# A minibinder against an Activator of Hsp90 ATPase 1 family protein

The target, from Flavobacteriaceae: MIPIVVKIETNASKEKIWQAITEVNQMTKWFFEKIPDFEAKVGFETSFNVKSTTRDFYHQWKVKEVMLYERISYAWNYKDIIGESLSVFEIEDVDGKSILTISCFGLESLPKNIPEFTRESCLGGWNYFANRLKEYLEK

The 66-residue starting binder: PSEEEARREFERIARKYEEEGLSEEEAKRELYDFLVENFPGELFLILVFEDVKEQVREIREFFRRR

Structure prediction before any mutation:
């Protein structure tokens, strides 16, 4: 399956982008407010609940790869829901600007009958969060 | 339904909440069903914003950008 891919171009440094996506006190300002903690360390786990109209989405994350200032990925699944995706954040310098690429793999492993897991909904969510992150970085 | 018809249906739901006493819980259900049927790409709004007031504001903004 083709992953979801969204890109952010910004004048923010790679170090500033890295801090924004790995420090929980920053992540809660552009991403999910409920994230309780985060460390950019392979094997780090965190969990938090997001209540939707129809069900609880109890997020479970586990950090898989860390390359300081360049790449972080984490597995993403939900308590009592089959399937798992992988979210990958990659930062590179291109022509004096920073490019952050966010890729989500494995969406096809999630239940097809949950509207929030459709590709259209997930793409909408990642575009929304990417735009919030860009705005956050450029304040 | 056409985008204009969908926008009118959304505003009908919003008015019920804002002016006619539709409860928070009932409004959330109507907005969820509306988005699932008409604009599933915006369904993330229900996950990000807990309050109906914020959800209504963001869906209005979505329509303005179009």

The site combines a helical stretch of the target, from Pro115 to Phe129, with strand and loop residues around Val50 to Phe57 and a loop bearing Lys34. The binder meets it with helices 2 and 3 and the loop that follows. Every structure here, and every gain, loss or tie, is computed rather than measured.

## Helix 3 and its neighbours

Predicted affinity after Leu43Arg stands far below that of the starting design. The binder's Leu43, in helix 3, rests against target Pro115 and Glu116, and with arginine no reliable complex emerges. Despite the nearby glutamate, this spot seems to prefer a nonpolar side chain.

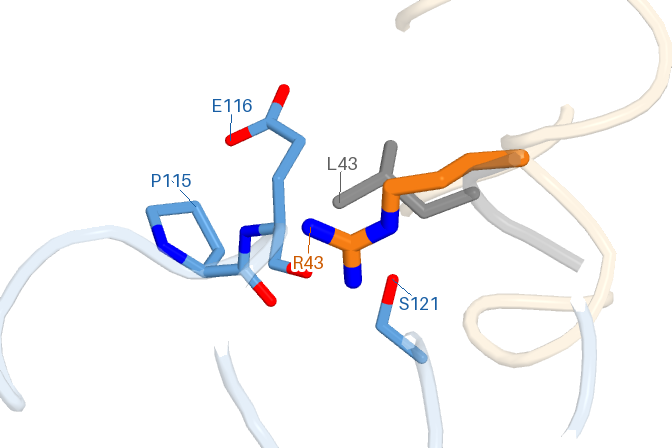
Leu43Arg beside target Pro115, Glu116 and Ser121, with the old side chain gray, the new one orange and target residues blue. Only one of the repeated predictions is pictured each time, with dashes for its possible hydrogen bonds; the text counts only contacts that most of the models share.

If I had to sum up the prediction for Val36Ser, Leu43Ala and Leu47Phe together, it'd be much worse. Binder Val36 and Leu43 cover target Pro115, while Leu47 lies among target Val50, Ser52, Phe57 and Glu116. The variant cannot be placed with confidence, and I can't single out one swap.

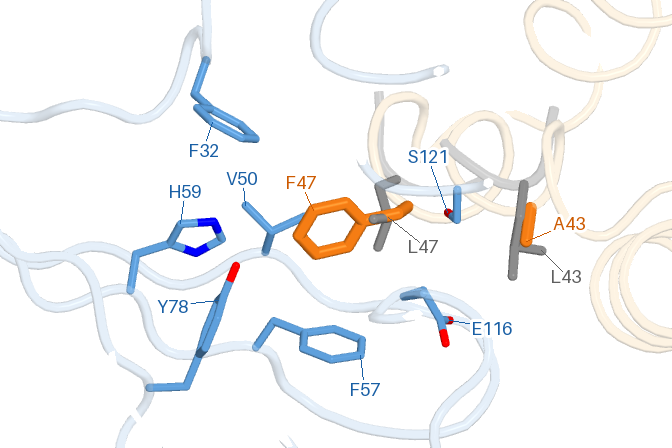
Leu47Phe and Leu43Ala amid target residues including Val50, Phe57 and Glu116.

Leu43Ala alone is judged worse in modelled binding. Alanine only grazes target Pro115, Glu116 and Ser121. New hydrogen bonds form from the binder's backbone to target Thr53 and Ser121, but apparently cannot replace leucine's packing.

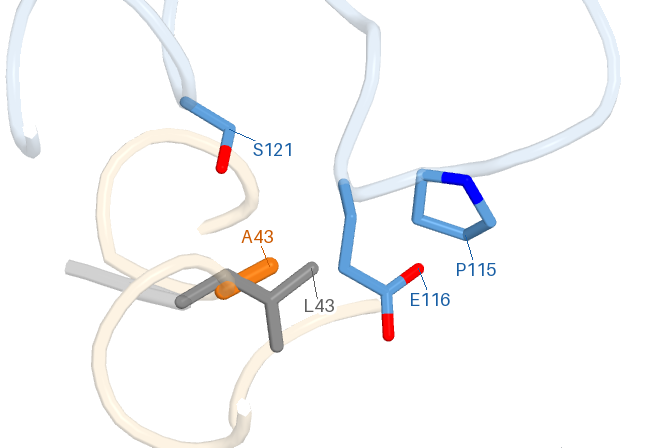
Leu43Ala beside target Pro115, Glu116 and Ser121.

Expected affinity after Gly41Lys, Phe44Asn and Val48Pro falls far below that of the running best. Binder Phe44 lies over target Gly124, Gly125 and Tyr128, and Val48 meets target Tyr128 and Phe129. No convincing complex survives; the lost ring, the added bulk at 41 and a proline within the helix could all contribute.

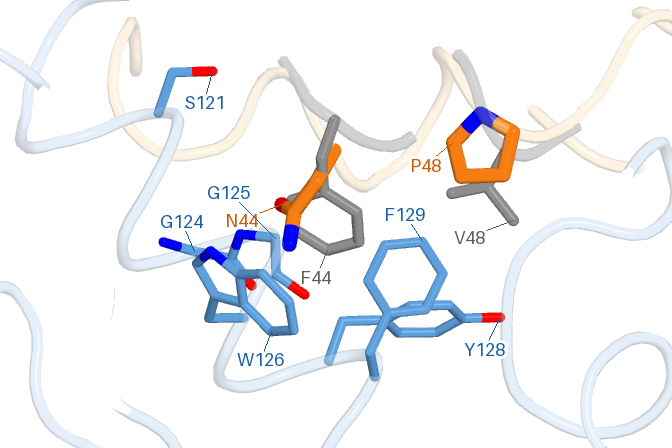
Phe44Asn and Val48Pro laid onto the earlier pose, near target Gly124, Gly125, Tyr128 and Phe129.

My summary of the Leu43Lys prediction is far worse. As with arginine, packing against target Pro115 and Glu116 gives way to an uncertain placement, suggesting that long, positive side chains don't belong here.

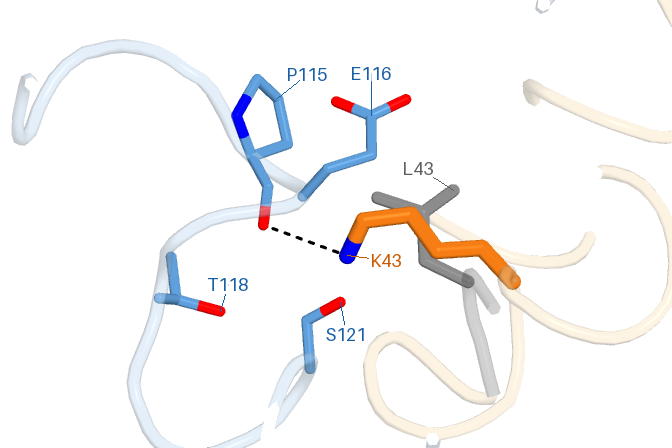
Leu43Lys beside target Pro115, Glu116, Thr118 and Ser121.

Set against the running best, Ile46Val is predicted to bind better. Isoleucine only brushes target Ser52 and Thr53, whereas valine sits against Glu116. Binder Phe44 gains a backbone hydrogen bond to target Ser121, and binder Glu50 reaches target Val50 and the Lys51 backbone, although binder Val36 and Leu47 lose some packing. Perhaps the smaller side chain lets the helix reseat. Val46 is carried forward.

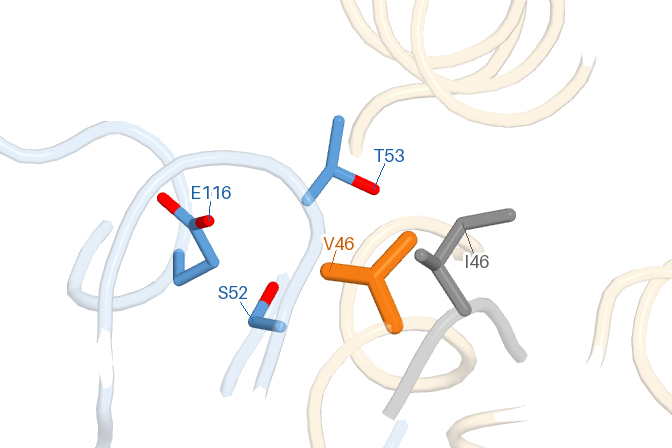
Ile46Val beside target Ser52, Thr53 and Glu116.

## Helices 4 and 2

Computed affinity after Val52Pro stands about level with that of the running best, which is retained. Neither residue at this helix 4 position keeps a contact with the target. Proline often disturbs helices, but no clear cost shows here.

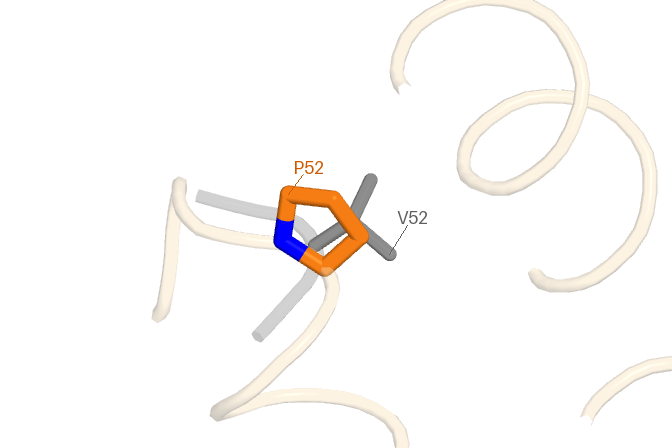
Val52Pro, with no target residue near enough to draw.

In a word, the prediction for Glu30Arg is neutral. This helix 2 position has no lasting target contact with either charge, which probably explains the indifference. The swap is not kept.

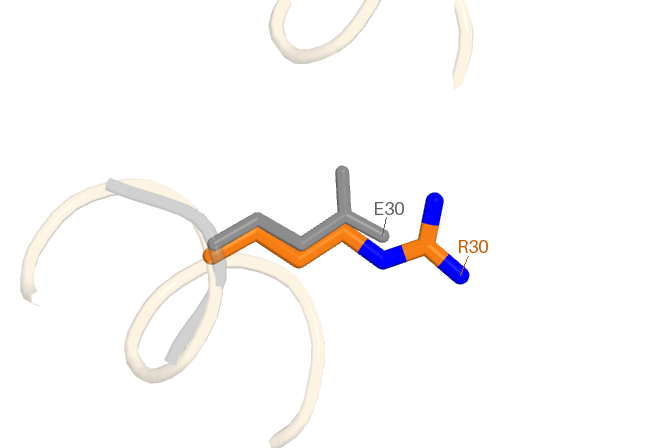
Glu30Arg, with no target residue in drawing range.

## Along the target's Thr53 loop and aromatic patch

The Val46Ala variant is judged roughly equivalent in predicted binding. Alanine leaves target Glu116 and skims Lys51 to Thr53. The hydrogen bonds that came with valine disappear, but binder Leu47 and Val48 regain target Val50 and Tyr128, respectively, possibly in compensation. Val46 stays.

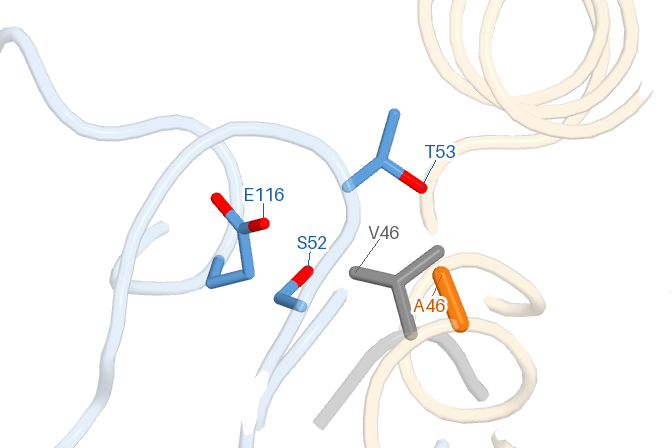
Val46Ala beside target Ser52, Thr53 and Glu116.

Modelled affinity after Lys28Glu, Glu42Leu and Val48Ile stands far above that of the running best. Where lysine simply leans on target Thr53, Glu28 also meets Ser52 and hydrogen-bonds to the Thr53 backbone. Ile48, a carbon larger than valine, spans target Tyr128 as well as Phe129, and binder Leu47 picks up target Phe117. Position 42 has no stable contact either way. The credit can't be divided, and all three swaps go forward.

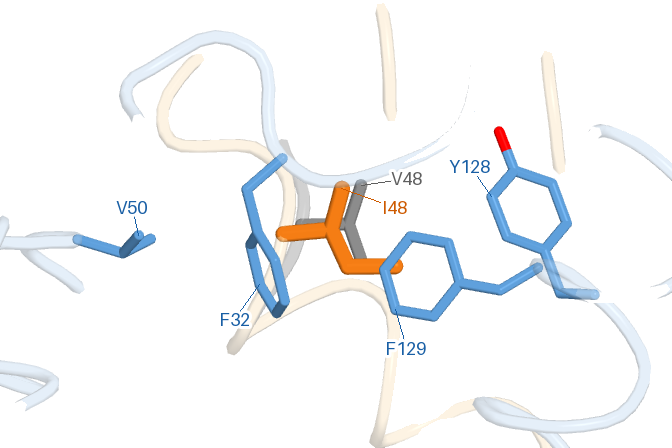
Val48Ile among target Phe32, Val50, Tyr128 and Phe129.

I'd sum up the computed result of Leu43Ile, Val46Asn and Glu50Arg as much worse. Ile43 keeps leucine's partners, but Asn46 trades packing on target Phe57 and Glu116 for hydrogen bonds to Thr53. Arg50 loses all of glutamate's steady contacts, including a salt bridge to target Lys34. That charge reversal is a plausible cause, though it isn't isolated.

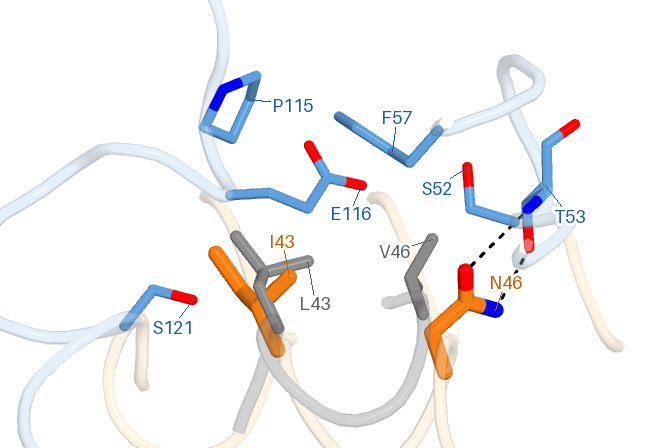
Val46Asn and Leu43Ile near target Thr53, Phe57, Pro115 and Glu116.

Compared with the running best, Glu28His is expected to bind worse. Histidine hardly reaches target Thr53, giving up the backbone hydrogen bond and the Ser52 contact. A flexible carboxylate, a good hydrogen-bond acceptor, probably fits this loop better.

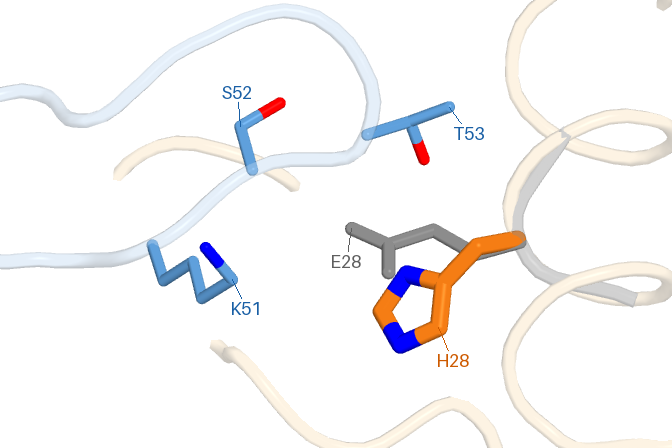
Glu28His beside target Lys51, Ser52 and Thr53.

Predicted affinity after Ile48Leu sits far below that of the running best. Leucine keeps target Tyr128 and Phe129 and even adds Phe32. However, binder Glu28 loses its bond to target Thr53, while binder Leu47 and Glu50 come off target Phe117 and Val50. I suspect the different branching shifts the whole binder.

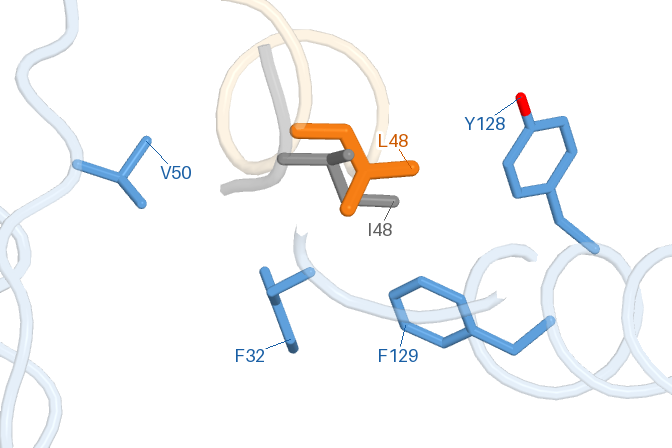
Ile48Leu among target Phe32, Val50, Tyr128 and Phe129.

## Around the ends of helix 3

The short verdict on Gly41Arg is far worse, as modelled. Glycine lies just within reach of target Glu120, Ser121 and Gly124. Arginine presses against Glu120, yet binder Leu47 loses target Phe117. Bulk here may hold the helix away despite the complementary charge.

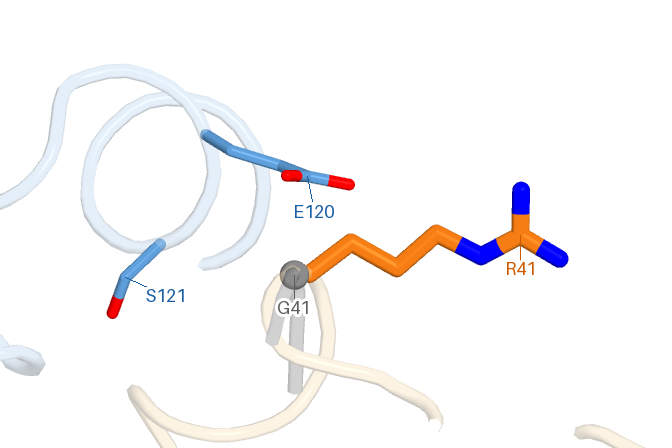
Gly41Arg beside target Glu120 and Ser121.

The Glu50Asn variant is judged much worse in computed binding. In this binder loop, glutamate forms the salt bridge to target Lys34, lies against Val50 and Lys51, and bonds to the Lys51 backbone. Asparagine manages only a hydrogen bond to Lys34, so both charge and reach probably matter.

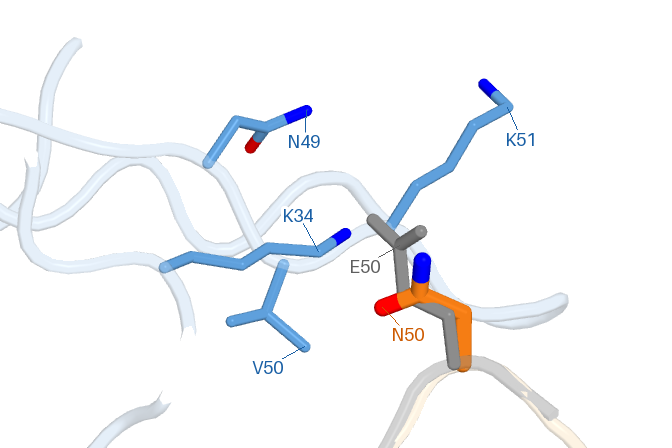
Glu50Asn beside target Lys34, Asn49, Val50 and Lys51.

Expected affinity after Glu28Lys, Arg29Ile and Leu43Gln stands below that of the running best. Lys28 still touches target Thr53 but lacks the hydrogen bond, position 29 stays marginal, and Gln43 holds target Pro115 and Glu116. Binder Leu47 also slips off target Phe117. The lost contacts may explain the drop, but I can't assign it to one swap.

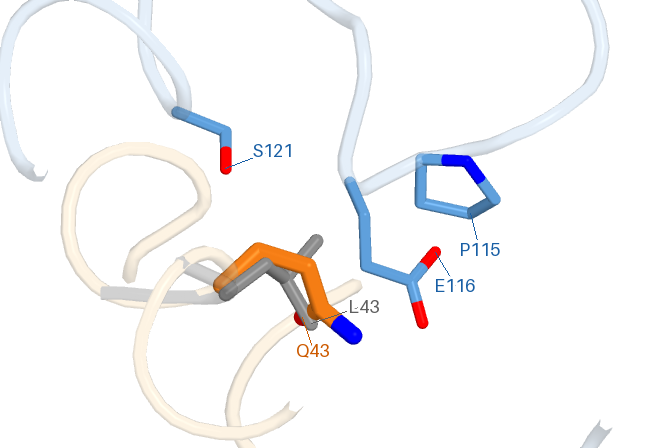
Leu43Gln beside target Pro115, Glu116 and Ser121.

Summed up, the prediction for Leu43Gln, Glu50Arg and Glu54Gln is far worse. Gln43 again keeps its partners, and Gln54 removes a like charge near target Glu33. Arg50 retains the bond to the target's Lys51 backbone but loses the packing and salt bridge, making it my main suspect given Glu50Asn.

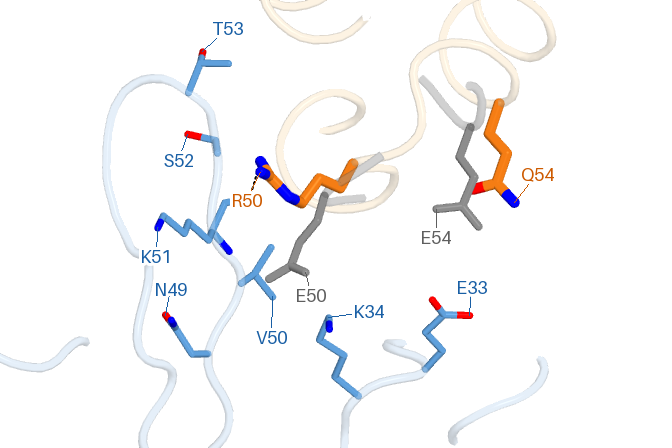
Glu50Arg and Glu54Gln near target Glu33, Lys34, Val50 and Lys51.

Weighed against the running best, Phe49Leu is predicted to bind much worse. The binder's ring lies against target Tyr128, which leucine scarcely reaches, and binder Glu28, Pro40 and Glu50 also lose contacts. The aromatic pairing may steady the wider interface.

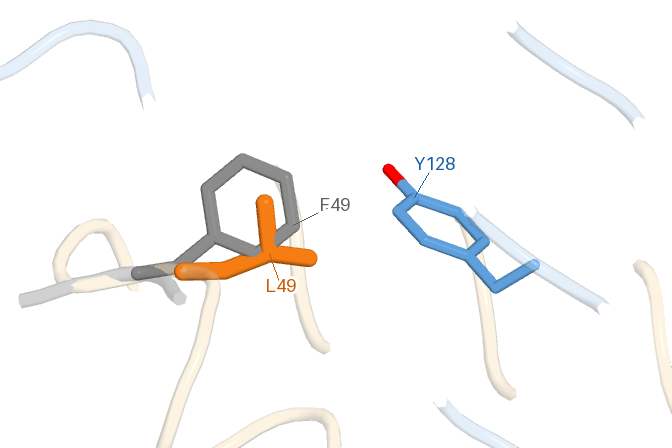
Phe49Leu beside target Tyr128.

## Helix 2 opposite the target's Glu116

Modelled affinity after Tyr32His stands above that of the running best. Histidine gives up tyrosine's packing on target Thr54 and Glu116 but preserves the hydrogen bond to Glu116. Binder Val36 returns to target Pro115, the Leu47 backbone bonds to target His59, and Ile48 reaches target Phe32. The smaller ring may allow closer seating, and the swap is kept.

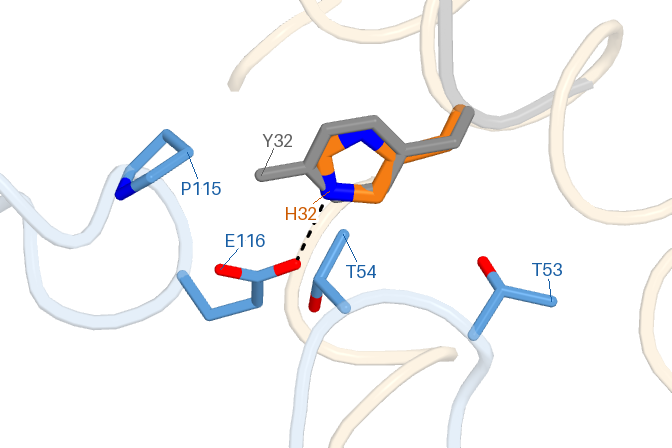
Tyr32His beside target Thr53, Thr54, Pro115 and Glu116.

## The whole interface

The best design carries Lys28Glu, Tyr32His, Glu42Leu, Ile46Val and Val48Ile, and is predicted to bind far better than the start: PSEEEARREFERIARKYEEEGLSEEEAERELHDFLVENFPGLLFLVLIFEDVKEQVREIREFFRRR

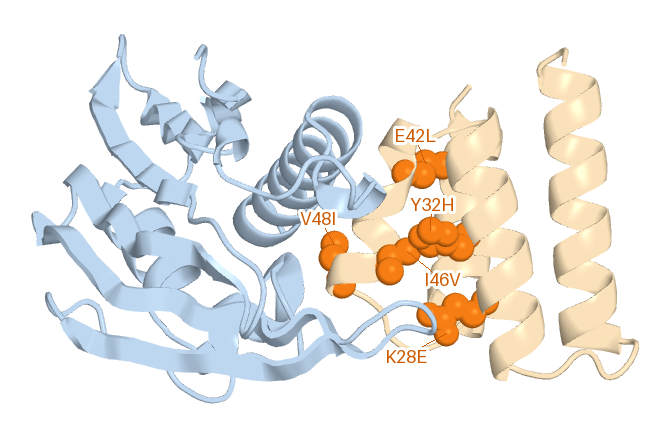
The final complex, with the target pale blue, the binder pale orange and changed side chains as orange spheres.

The predictions favor a nonpolar face on binder helix 3: Leu43 on target Pro115 and Glu116, a small side chain at 46, and isoleucine at 48 against target Phe32, Tyr128 and Phe129. Binder Phe44 covers target Gly124 and Gly125, and Leu47 meets target Phe57 and Phe117, though neither is varied alone. Just beyond the helix, an aromatic ring at 49 suits target Tyr128.

Around that core, they favor glutamate at 50 for target Lys34, glutamate at 28 for the target's Thr53 backbone, and a compact hydrogen-bonding ring at 32 for target Glu116. In helix 4, binder Glu58 and Arg65 pair with target Tyr128 and Glu135, though their contribution is untested.

They argue against positive charge or alanine at binder position 43, arginine at 41, histidine at 28, leucine at 48 or 49, and giving up the acid at 50.